Designing a minibinder against an archaeal nucleotidyltransferase domain

The target was a nucleotidyltransferase domain-containing protein from Archaea. Its binding site spanned helices, strands and loops, and mixed exposed hydrophobic side chains with both acidic and basic ones.

Target sequence: MQKLSIALLKKKLPRYPHLSELEIFVMRIKKEDPEFIMLYGSLARGNYTQFSDIDVLCVFNQEFKTPRERFLKAYRCSDGLVQTKTYSLTEFQKNIENGNSFLLKIIAEGFILLSKIPDKKIKKWIELGKINSHIAYFAPY

The binder had 64 residues, with two helices joined by an aspartate-rich loop.

Starting sequence: MKLTEEQRERRREFYLKIAEKALDPIEEEAKKRGGDNDDDDDDLYDYADRVLRAVNRLDRKRFQ

All structures and outcomes described here were predicted by a model, and none came from an experiment. In each round a script mutated the parent, meaning the best design so far, and only an improvement replaced it. Mutations always refer to the binder.

Round 1 combined K2->E and N56->H, and the pair was predicted to improve binding. Position 2, near the binder's N terminus, had no lasting contact with the target as either residue. In helix 2, histidine still lay against target G80 and L81 but lacked the asparagine's hydrogen bond to the G80 backbone. These contacts did not explain the gain, and neither mutation could be credited alone. Both were carried forward.

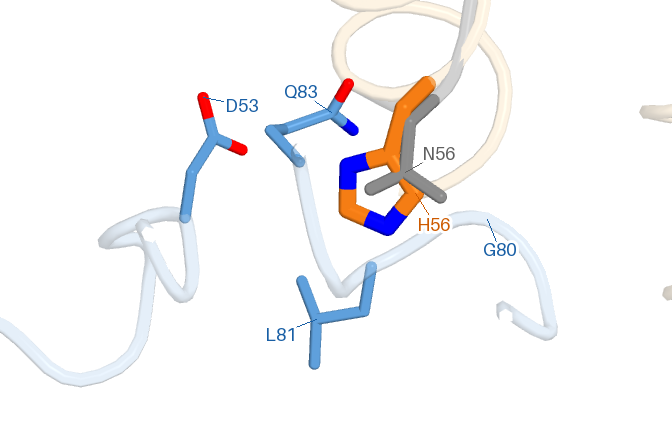
N56->H beside target D53, G80, L81 and Q83, with the old side chain in gray, the new one in orange and target residues in blue. Only one of the repeated predictions is pictured each time, with dashes for its possible hydrogen bonds; the text goes by what most predictions agree on, which may be fewer bonds.

In round 2, R11->K in helix 1 left predicted binding about the same. Arginine had hydrogen-bonded to the backbone of target D79, whereas lysine simply rested against that residue. Either long, positive side chain apparently served here, and the parent was retained.

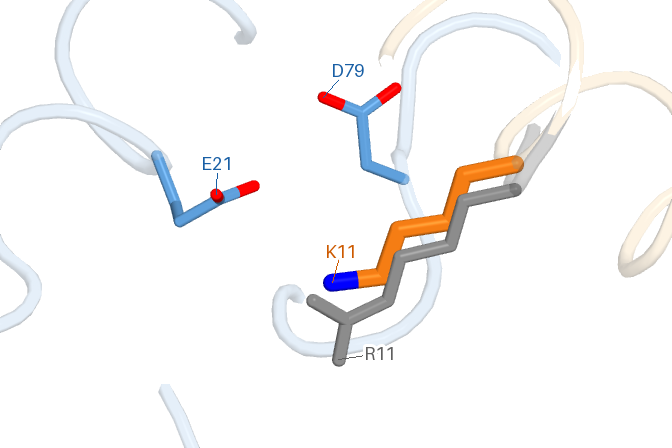
R11->K with target E21 and D79.

Round 3 tried D38->E, which made no appreciable difference to predicted binding. Neither acid engaged the target steadily from this position in the connecting loop, so an extra methylene probably had little to act on.

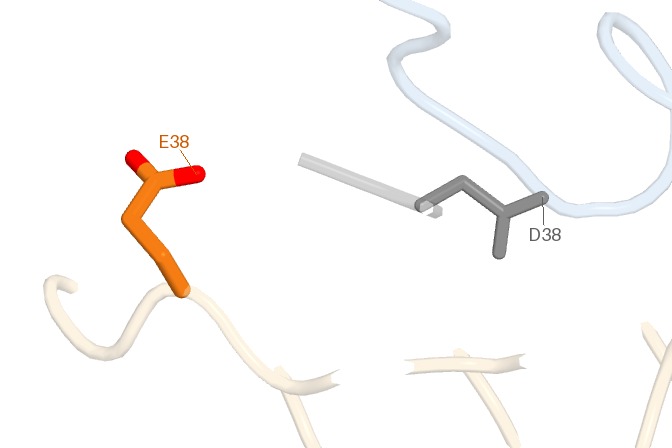
D38->E, with the old binder superimposed on the new pose and no target residue near enough to show.

The mutation in round 4, E20->H in helix 1, was predicted to improve binding. Glutamate had formed a salt bridge with target R68. Histidine instead hydrogen-bonded to R68, including through backbone, and packed against target L72, while binder E27 gained a salt bridge to R68. A ring offering both polar atoms and a flat packing surface plausibly suited this border between charged and hydrophobic residues. H20 joined E2 and H56 in the parent.

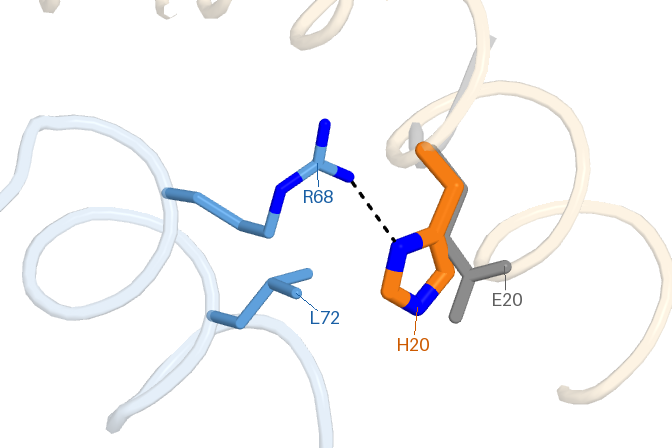
E20->H with target R68 and L72.

Round 5 paired D49->T with L52->K in helix 2 and was predicted to impair binding. D49 had only grazed the target, and threonine made no regular contact. L52 had sat against the rings of target F71 and Y75, but lysine turned to form salt bridges with target D53 and D55, and the binder shifted on the site. The new charge pairs probably did not repay the lost hydrophobic packing, although the two mutations were not separated. Both were dropped.

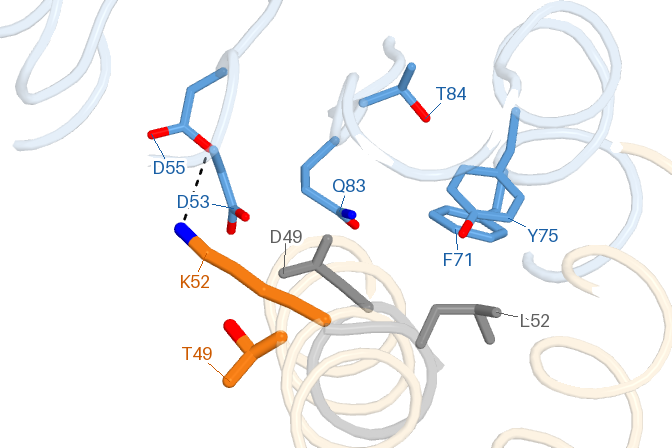
L52->K and D49->T with target D53, D55, F71, Y75, Q83 and T84.

Y15->M, in round 6, was predicted to impair binding. From helix 1, tyrosine had covered target Y75, D79 and G80, while methionine reached only G80. A broad aromatic ring seemed to fill this surface better than a narrow, flexible chain, and Y15 stayed.

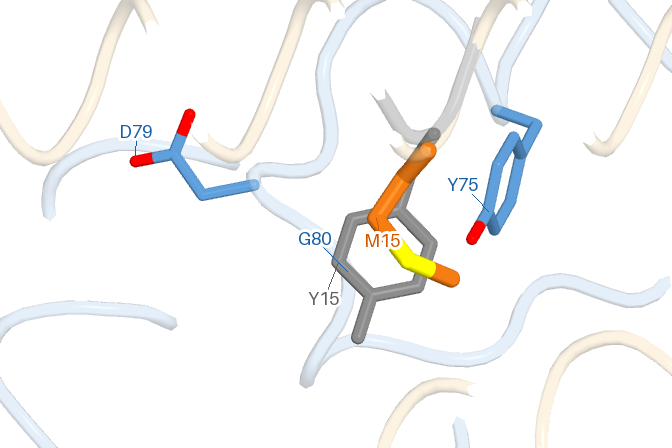
Y15->M with target Y75, D79 and G80.

Round 7 introduced D24->E and R60->V, which together were predicted to impair binding. In helix 1, the longer acid lost the salt bridge that D24 had made with target R68. In helix 2, valine still touched target F51 but could replace neither arginine's hydrogen bond to the F51 backbone nor its salt bridge with target D53. Either loss could have mattered, and the parent stood.

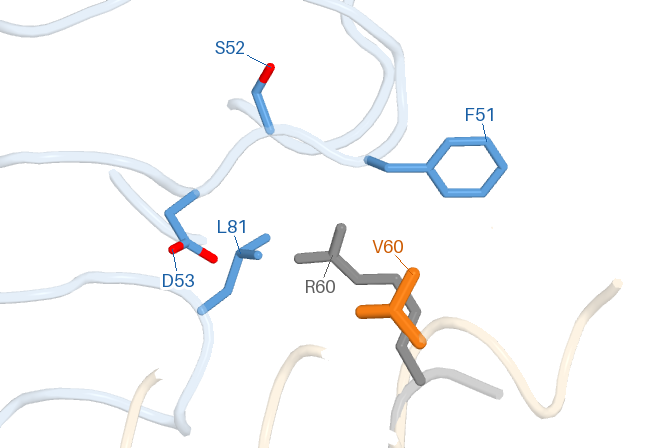
R60->V with target F51, S52, D53 and L81.

With D49->A and R60->E in round 8, predicted binding was essentially unchanged. Alanine, like the aspartate before it, only brushed the target, and glutamate gave up all of R60's contacts. Unless alanine compensated, R60 was less important than it looked, which cast suspicion on D24->E in the previous round. Neither mutation was kept.

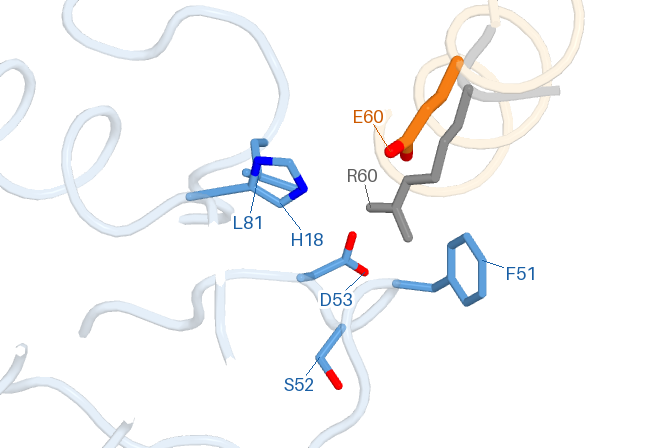
R60->E with target H18, F51, S52, D53 and L81.

Round 9 tested D38->P, and the prediction stayed level with the parent. Aspartate had made no stable contact, and proline came only into glancing contact with target R70. This loop position appeared to tolerate both losing its charge and stiffening, but with no gain D38 remained.

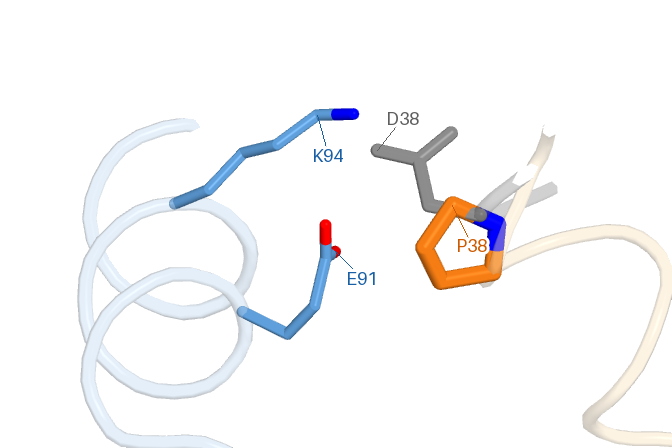
D38->P with target E91 and K94.

In round 10, E27->Y in helix 1 was predicted to impair binding severely. Glutamate had lain along target R68 and paired with its charge, whereas tyrosine found no consistent partner. Binder D24 also lost its salt bridge to R68, and binder H20 and I26 lost their packing against target L72 and P67, respectively. E27 therefore seemed to hold a whole stretch of helix in place, and it was retained.

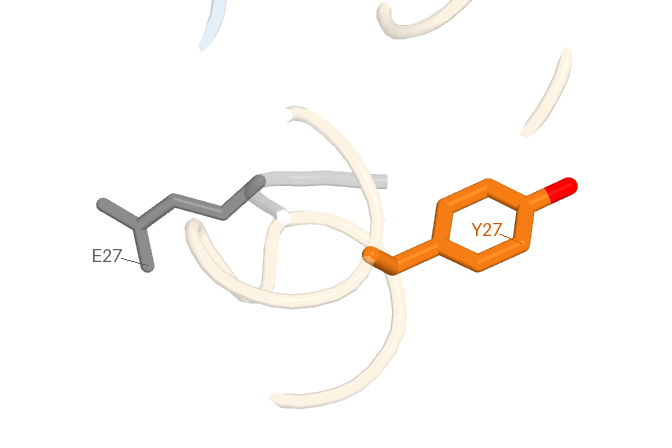
E27->Y, with the old binder overlaid on the new pose and no target residue within drawing range.

Round 11 made E27->K, which was predicted to impair binding, though less sharply. Lysine did not engage the target either, and the same neighboring contacts disappeared. Repulsion from target R68 may have contributed, but since neutral tyrosine had fared worse still, loss of the acid was the likelier common cause. The parent was unchanged.

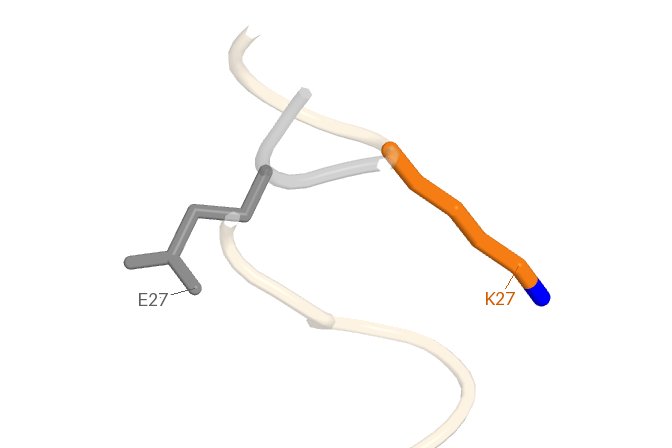
E27->K, with the old binder overlaid on the new pose and no target residue close enough to appear.

Round 12 combined D24->A with H56->D and was predicted to impair binding greatly. The binder could no longer be placed reliably, so no new contacts could be read. Alanine removed an acid that had paired with target R68, and aspartate put a charge where histidine had lain against target G80 and L81. Both were plausible costs that could not be told apart, and the pair was discarded.

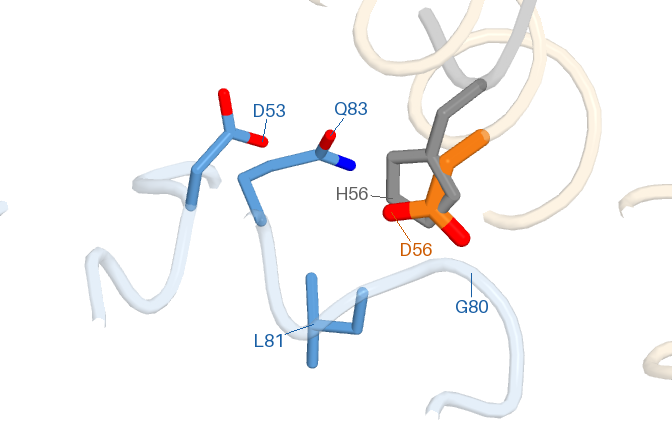
H56->D with target D53, G80, L81 and Q83.

R8->K, the mutation in round 13, was predicted to impair binding. From early in helix 1, arginine had bridged target E21 and D79 and packed against target I24. Lysine kept the charge but lost the salt bridges and only skimmed I24 and D79. Spanning the two acids probably required arginine's reach and broad guanidinium group, so a swap tolerated at binder position 11 was rejected here.

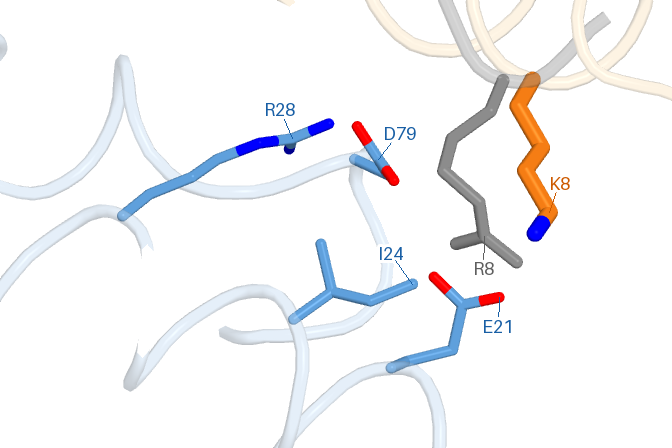
R8->K with target E21, I24, R28 and D79.

In round 14, R53->N in helix 2 was predicted to impair binding by a wide margin. Binder R53 had formed salt bridges with target D53 and D55 and leaned on target Q83. The short, neutral asparagine kept only a faint contact with Q83. This acidic patch appeared to need a long, positive partner, and R53 stayed.

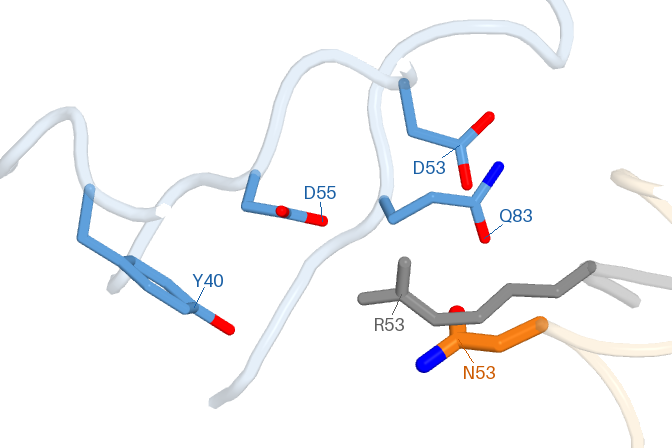
R53->N with target Y40, D53, D55 and Q83.

Round 15 brought D36->Y and L44->F, a combination predicted to impair binding. In the loop, tyrosine reached target T66 and P67 where aspartate had made no sustained contact, and in helix 2 phenylalanine met P67 more fully than leucine had. However, binder A30 lost its contact with P67, and backbone hydrogen bonds involving binder R11 and H20 disappeared. The added bulk may have displaced helix 1, though neither ring was tested alone. Both were set aside.

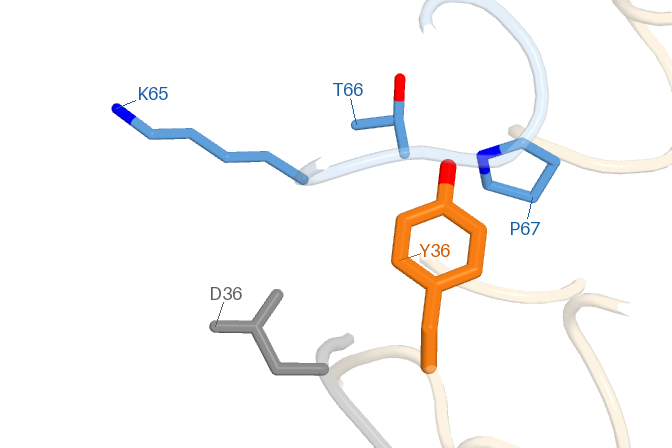
D36->Y with target K65, T66 and P67, the old binder superimposed on the new pose.

D36->P, in round 16, was predicted to impair binding. Neither residue held on to the target, so direct contacts offered no explanation, although binder Y45 lost hydrogen bonds to target T84 and T86. Since both designs lacking D36 had fallen behind, its charge or its effect on loop shape may have helped indirectly. It remained in the parent.

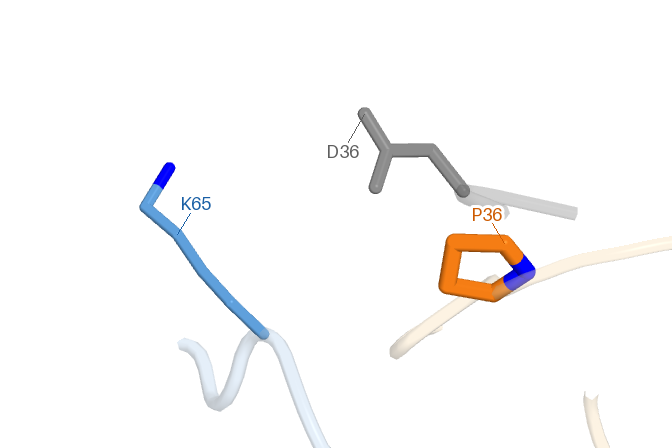
D36->P with target K65, the old binder superimposed on the new pose.

Round 17 applied H56->N, restoring the starting residue, and was predicted to improve binding. Both side chains rested on target G80 and L81. Binder R60 gained packing against L81 and binder Y45 lost a hydrogen bond to target T86, which did not clearly account for the result. The reversal hinted that K2->E had supplied the gain in round 1, although position 20 had changed in between. N56 was carried forward.

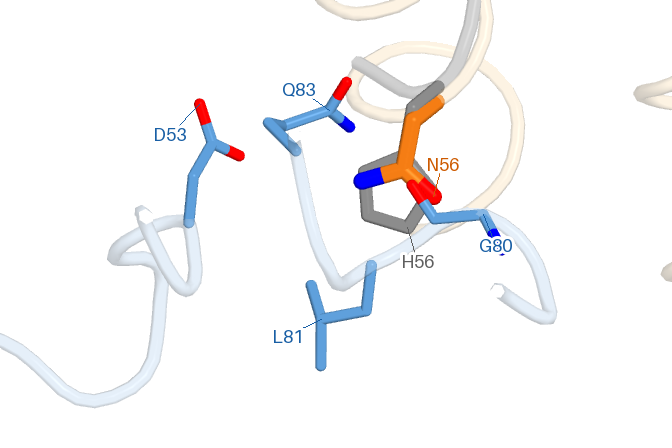
H56->N with target D53, G80, L81 and Q83.

The design from round 17 was the best overall. It differed from the start only by K2->E and E20->H, yet was predicted to bind far better, with a confidently modelled interface.

Final sequence: MELTEEQRERRREFYLKIAHKALDPIEEEAKKRGGDNDDDDDDLYDYADRVLRAVNRLDRKRFQ

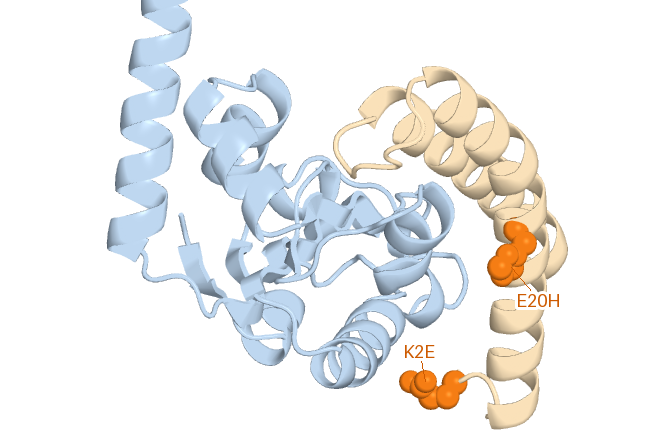
The final complex, with the target in pale blue, the binder in pale orange and side chains that differ from the start as orange spheres.

Taken together, the predictions favored a hydrophobic center flanked by matched charges. In the center, binder Y15, A19, L23, Y45, A48 and L52 covered target F71, L72 and Y75. Of these, only positions 15 and 52 were varied, and the results supported an aromatic ring at 15 and, less directly, a nonpolar side chain at 52. The acidic flanks favored arginine at binder position 8, facing target E21 and D79, and at position 53, facing target D53 and D55. Around target R68, the preferred binder residues were glutamate at 27, histidine at 20 and probably aspartate at 24. Asparagine did best at position 56, against target G80 and L81.

The predictions argued against removing the acid at binder position 27, shortening the arginines at 8 and 53, and replacing D36. Paired mutations also cautioned against a charge at 52, an acid at 56 and extra bulk near target P67. Binder positions 11 and 38, and perhaps 49 and 60, were more forgiving, though no change tried there improved predicted binding.